# Swapping residues in a minibinder for a Streptomyces response regulator

The target is a response regulator from Streptomyces.

Target sequence: MPASAPLPLAAPAAPASSAPAVSAPRGPFALLNDEPVAEPGADLLGAGRAARAARGAADTMLHGVHILWVDDHPRNNESLVNAFRAAGAVVRIAEDSAAADAALAVERPTMIVSDIDRGGNPREGLEHIGRLRQEGGYTGPVVFYAGRVTPERTTLTRQLGAHLTSSGPEIERLVLRAAAGELSPPG

Starting minibinder: SAEKREAVRREAVFHLIAMGVPPEFYESSEEFDRYVDRAARSPVDNAVLIAAYLFYRDVQDRQAR

This is the structural model for those sequences.
Amino acid sequence: MPASAPLPLAAPAAPASSAPAVSAPRGPFALLNDEPVAEPGADLLGAGRAARAARGAADTMLHGVHILWVDDHPRNNESLVNAFRAAGAVVRIAEDSAAADAALAVERPTMIVSDIDRGGNPREGLEHIGRLRQEGGYTGPVVFYAGRVTPERTTLTRQLGAHLTSSGPEIERLVLRAAAGELSPPG
Amino acid sequence: SAEKREAVRREAVFHLIAMGVPPEFYESSEEFDRYVDRAARSPVDNAVLIAAYLFYRDVQDRQAR
Repeated sequence: MPASAPLPLAAPAAPASSAPAVSAPRGPFALLNDEPVAEPGADLLGAGRAARAARGAADTMLHGVHILWVDDHPRNNESLVNAFRAAGAVVRIAEDSAAADAALAVERPTMIVSDIDRGGNPREGLEHIGRLRQEGGYTGPVVFYAGRVTPERTTLTRQLGAHLTSSGPEIERLVLRAAAGELSPPG
Repeated sequence: SAEKREAVRREAVFHLIAMGVPPEFYESSEEFDRYVDRAARSPVDNAVLIAAYLFYRDVQDRQAR
């Protein structure tokens, strides 16, 4: 296993992180770097500019990504939330189910990240997502981020069409998968 | 559409070239084509870049094993 740090979602994500097996040189894309598009039409200029920005602009990789993060102890997630925001994501924090519902009424997120044990109820996150699934209030990707992964929690979260992890690096990968259309609830 | 998917595939290849990924990893890869298909359906602005990055990570993970 490489001991390399998980690739941060933000600053270096588009460039290869430390020492990948494939080389880091940028030679094959030099043609794309050399030609500012002078055309007034946006398509060619926008495509070329977007490609150059993506190669060097890890701080915008998550632009257009909206995460609703439900957790009654939000300071525990501060490092991950800051990393996602630094990569361009909008992260909205809801400290309880009512606040999460209010946020959902305003905007549909790319993904929900939720705790399980909340407000003295050891199943509040499961019950909340269960209501959203049953009532059709949110049908997109859900990841439960919890300190304990147990067979019971794994079964219950799968029944909700959701992922469960205790791993910060796995949250990072799951956010990327949701953004790329790969992370769909099971049918 | 086949036209949209091919345009998305070309963009994803562009990103892989920028990341230094040799062509043999993606030219005949069903896995890569699945990433392209999913990214083509995503409304996220950088979905294609992100899909290319995820594929690159998967290649690296296999090479490290």

All structures and outcomes here are computed by structure prediction, with nothing measured in a lab.

## Mutant 1

What does D58Y do in the binder's third helix?

It scores far below the starting design. D58 forms a salt bridge with the target's R173, whereas the mutant has no reliable pose. Tyrosine removes the negative charge and adds bulk, and either could be responsible. The start remains the working design.

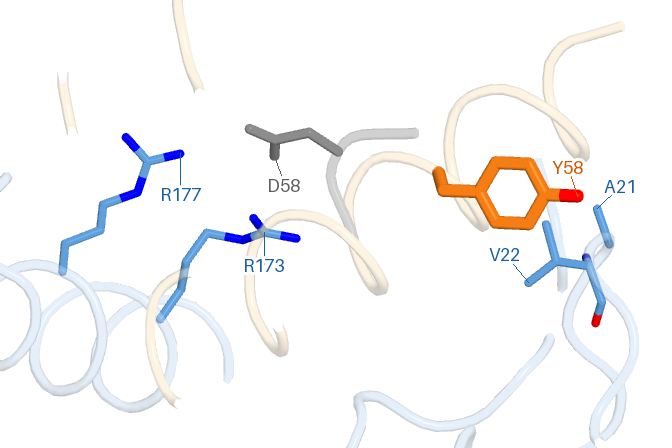
D58Y is overlaid on the earlier pose near target R173 and R177, with the old side chain gray, the new one orange and target residues blue. Here and below, any dashes link polar atoms that lie close in one sampled model; the text goes by what most predictions agree on, which may be fewer bonds.

## Mutant 2

How do Y35F and D37S fare together in helix 2?

The pair ranks much lower. Y35 rests against target E182, but F35 only grazes target R177 in a different pose. Position 37 has no lasting contact either way. Losing a polar group beside the glutamate may hurt, though the swaps are not tested separately.

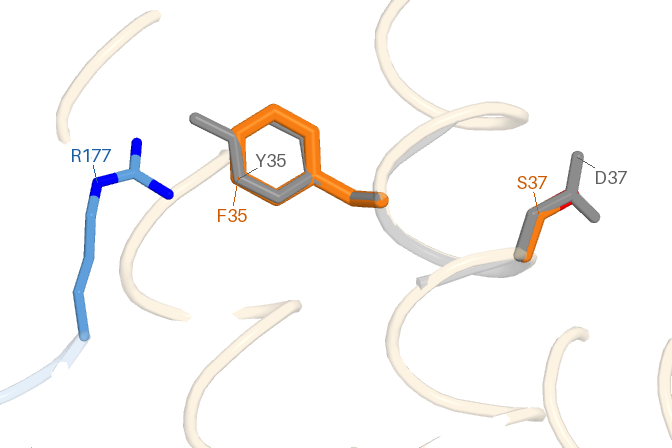
Y35F and D37S are shown with target R177.

## Mutant 3

What follows from V44N, in the loop before helix 3, with A64R near the binder's end?

The predicted effect is negative. V44 packs against target V65 and A179; polar N44 keeps A179 and hydrogen-bonds to its backbone, but loses V65. The previously free position 64 now brushes target L31. As the pose shifts, new contacts form, but helix 2 loses several with target A180, G181 and E182, perhaps a poor trade.

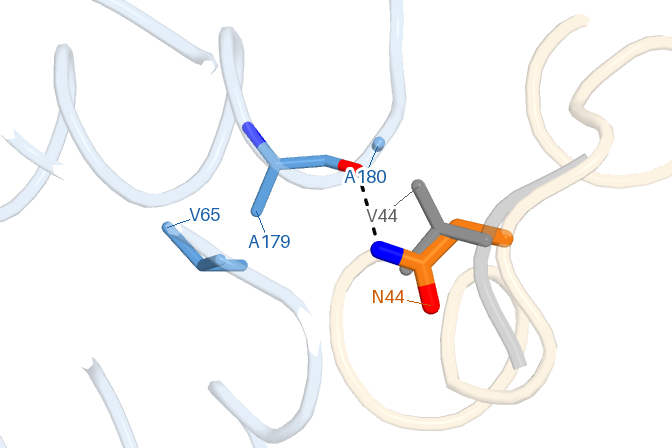
V44N is shown with target V65, A179 and A180.

## Mutant 4

What happens with A18D in helix 1 and Y53F in helix 3?

The ranking is essentially unchanged, and the working design stays. Position 18 makes no persistent contact before or after. The ring at 53 moves from target L176 to A54, and binder D61 loses its salt bridge to target R173. The tyrosine hydroxyl seems dispensable in this setting.

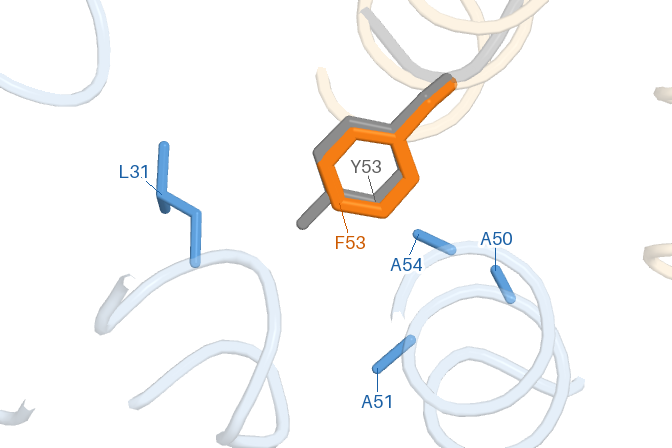
Y53F is shown with target L31, A50, A51 and A54.

## Mutant 5

Does M19Q in helix 1 change anything?

It is predicted to weaken binding. Neither side chain holds a steady target contact, so local contacts do not explain this. The pose does shift, separating binder R38 from target G181 and breaking the backbone hydrogen bond between binder A39 and target A180.

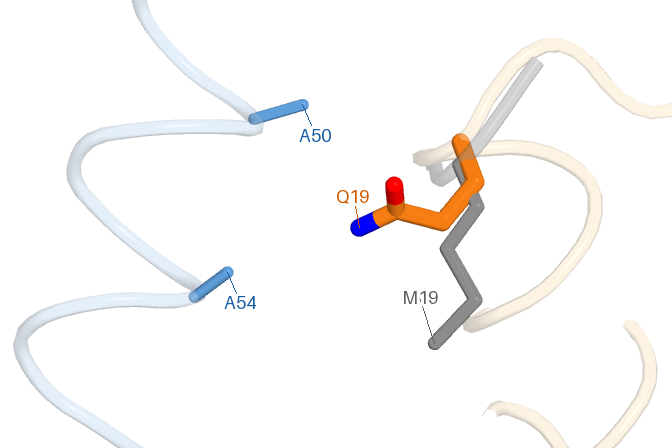
M19Q is shown with target A50 and A54.

## Mutant 6

What comes of pairing N46D in the loop with L49M in helix 3?

The predicted effect is strongly negative, leaving no dependable pose. N46 hydrogen-bonds to the backbone of target T60 and M61, and L49 lies against M61. Aspartate cannot donate hydrogen bonds as asparagine does, a plausible cause, but the more flexible methionine may contribute too.

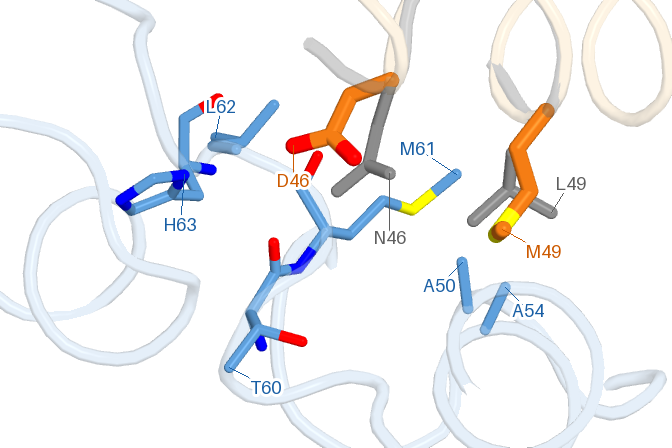
L49M and N46D are overlaid on the earlier pose near target T60, M61, L62 and H63.

## Mutant 7

How does A18W alone compare with the working design?

It ranks lower. A18 has no regular partner, and the large tryptophan only skims target R49 and R52 while the pose shifts. Binder D61 loses its salt bridge to target R173, but mutant 4 tolerates that loss, so bulk without a snug fit may matter more.

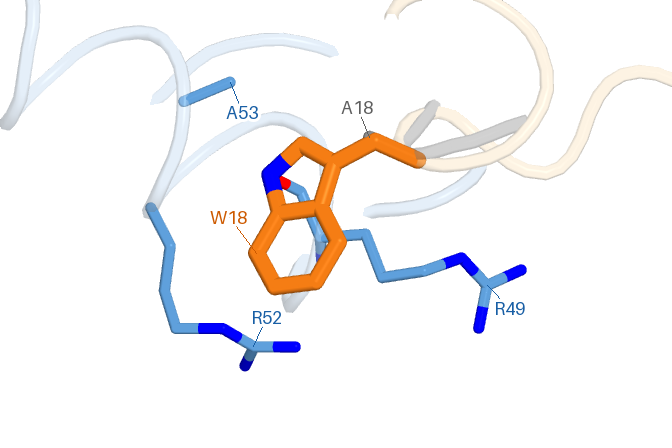
A18W is shown with target R49, R52 and A53.

## Mutant 8

What is the effect of A51H in helix 3?

It scores about level with the working design and is not kept. A51 hardly reaches target A180, while H51 hydrogen-bonds to target E182 in a different pose. An extra hydrogen bond need not help when the rest of the interface rearranges.

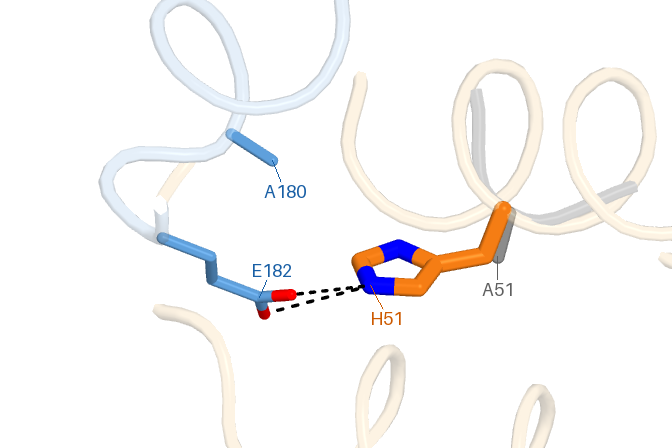
A51H is shown with target A180 and E182.

## Mutant 9

Where do Y53M and A64F, both in helix 3, leave the design?

They are predicted to destabilize the complex severely, and no convincing pose emerges. Y53 packs against target L176, while A64 has no stable contact. Since phenylalanine is tolerated at 53, the aromatic ring may matter, although the swap at 64 could also be responsible.

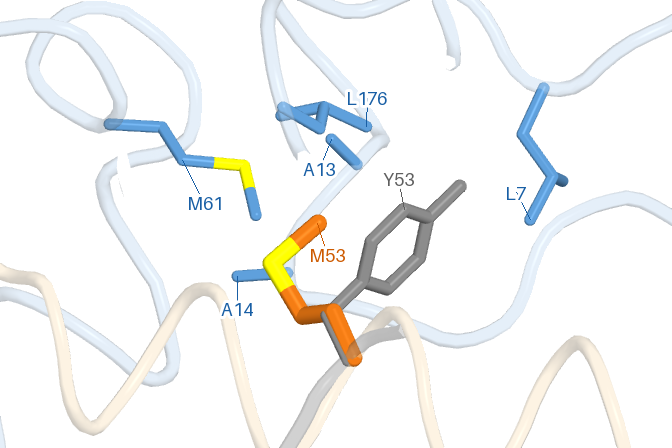
Y53M is overlaid on the earlier pose near target M61 and L176.

## Mutant 10

How does the binder respond to R38K in helix 2 and Y56K in helix 3?

This mutant scores above the start and becomes the working design. K38 preserves arginine's packing on target G181 and E182 and its salt bridge to E182. K56 lightly meets target L32 and D34, where tyrosine had no steady partner. In the shifted pose, binder Y53 gains a hydrogen bond to target D43, and binder L49 packs on target A50. Better seating may explain the gain, but neither swap can be credited alone.

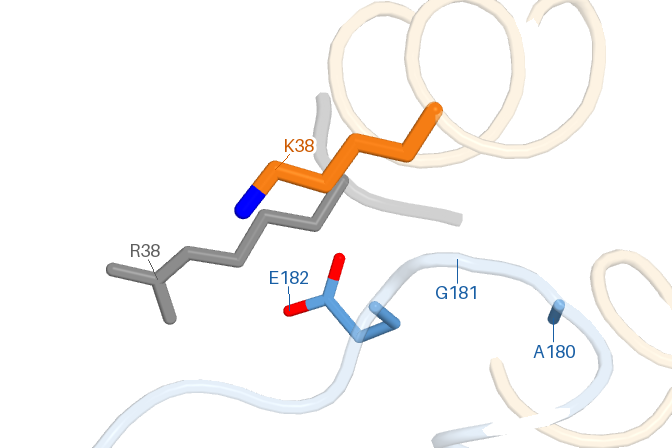
R38K is shown with target A180, G181 and E182.

## Mutant 11

What does A47K do early in helix 3?

It ranks far lower than the new working design, with no trustworthy pose. A47 sits just within reach of target A179 and A180. That faint contact probably marks a tight space, poorly suited to a long, charged lysine.

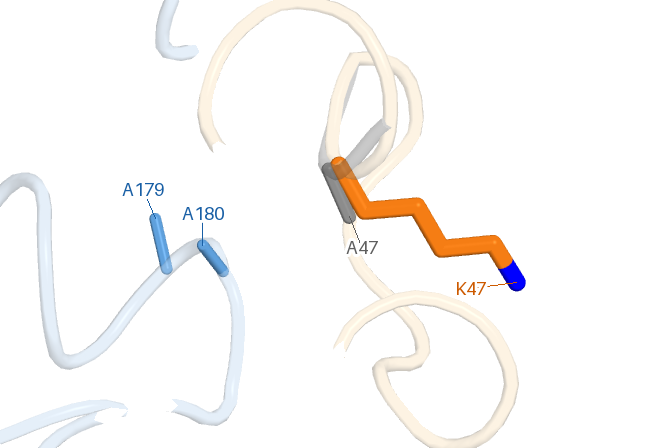
A47K is overlaid on the earlier pose near target A179 and A180.

## Mutant 12

And A39L in helix 2?

This swap is predicted to weaken binding sharply, and the pose becomes uncertain. A39 makes a backbone-to-backbone hydrogen bond with target A180. Leucine has the same backbone groups, so its larger side chain likely prevents the close approach that bond requires.

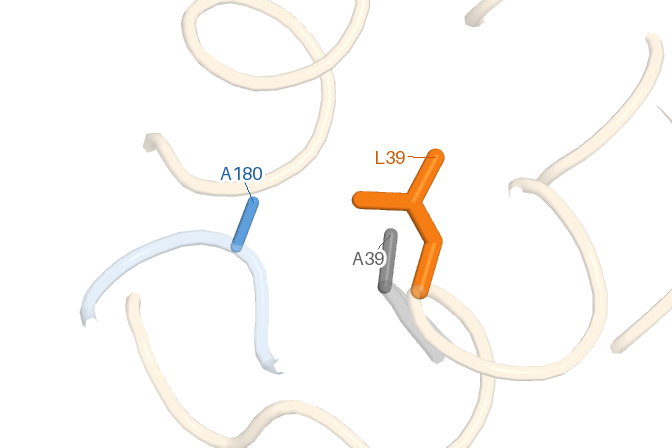
A39L is overlaid on the earlier pose near target A180.

## Mutant 13

What results from E11D in helix 1 plus L49D in helix 3?

The mutant scores well below the working design and lacks a credible pose. E11 has no sustained target contact, whereas L49 now rests on target A50 and A51. Putting a charge against those nonpolar residues is the likelier problem, though the pair leaves this unproven.

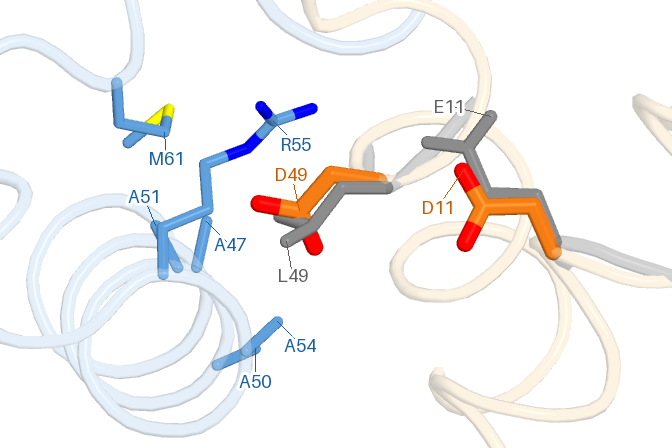
L49D and E11D are overlaid on the earlier pose near target A50, A51 and M61.

## Mutant 14

How do the two loop swaps F25I and S42M fare?

They are predicted to destabilize the complex greatly, yielding no reliable pose. F25 packs against target P28 and F29, and S42 hydrogen-bonds to the backbone of target A179. One swap removes an aromatic ring and the other a small hydrogen-bond donor, so either could account for the drop.

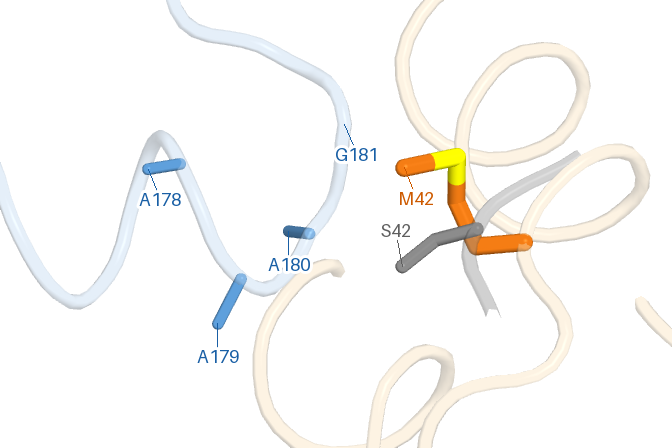
S42M is overlaid on the earlier pose near target A179, A180 and G181.

## Mutant 15

What does R34H do in helix 2?

It is predicted to strengthen binding and joins the working design. R34 has no consistent target contact, while H34 hydrogen-bonds to target E182. The shorter side chain may place its donor better, apparently outweighing the loss of packing between binder M19 and target A50.

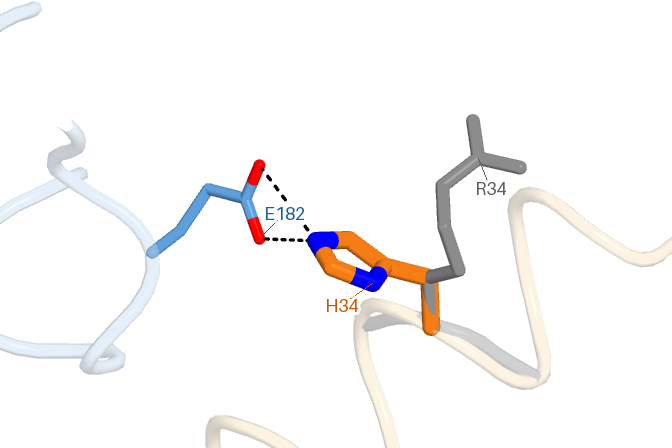
R34H is shown with target E182.

## Mutant 16

What happens when Y35R in helix 2 accompanies D45P in the loop?

The predicted effect is positive, and both swaps are kept. R35 retains tyrosine's packing against target E182 and adds a salt bridge. P45 packs on target H63, replacing aspartate's hydrogen bond. The pose shifts, restoring binder M19 against target A50 while binder K38 leaves target G181. Charge pairing and a stiffer loop could both help, but their shares are unknown.

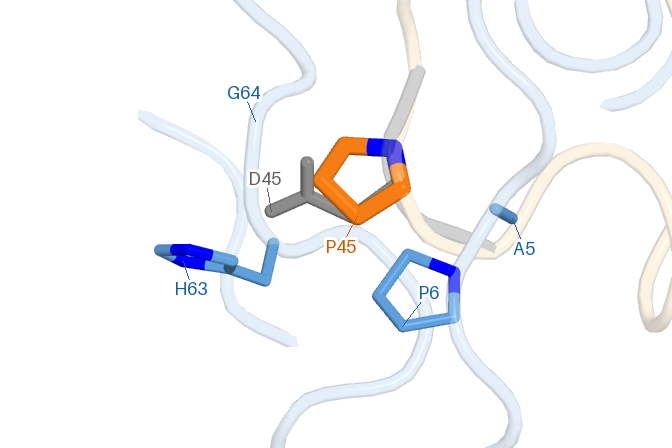
D45P is shown with target A5, P6, H63 and G64.

## What the target wants

Mutant 16 is the best design, carrying R34H, Y35R, R38K, D45P and Y56K. It ranks far higher than the start, with a confidently predicted interface.

Final sequence: SAEKREAVRREAVFHLIAMGVPPEFYESSEEFDHRVDKAARSPVPNAVLIAAYLFKRDVQDRQAR

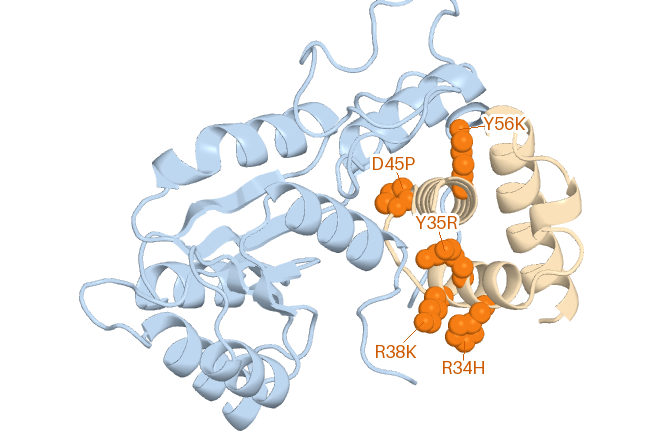
The final complex shows the target in pale blue and the binder in pale orange, with side chains that differ from the start as orange spheres.

The predictions favor positive or hydrogen-bonding side chains on helix 2 near target E182. In the final model R35 supplies the salt bridge and K38 packs alongside, though H34's hydrogen bond does not persist. Binder positions 39 and 47 appear to need small residues such as alanine, letting the binder approach target A179 and A180.

In the binder's loop, the favored design keeps S42 and N46 for hydrogen bonds to the target backbone, V44 against target V65 and A179, and P45 against target H63. On helix 3, nonpolar I50 and L54 cover target M61, L176 and R177, and aromatic Y53 spans target D43 to L176. Binder R57 pairs with target D43, and binder D58 with target R173. Helix 1 adds nonpolar packing from A18 and M19 onto target A54 and A50.

The predictions disfavor large side chains at binder positions 18, 39 and 47, glutamine at 19 and tyrosine in place of the acid at 58. Less certainly, because the evidence comes from paired swaps, they also argue against replacing the loop's hydrogen-bond donors, putting polar residues at 44 or 49, or removing the ring at 53.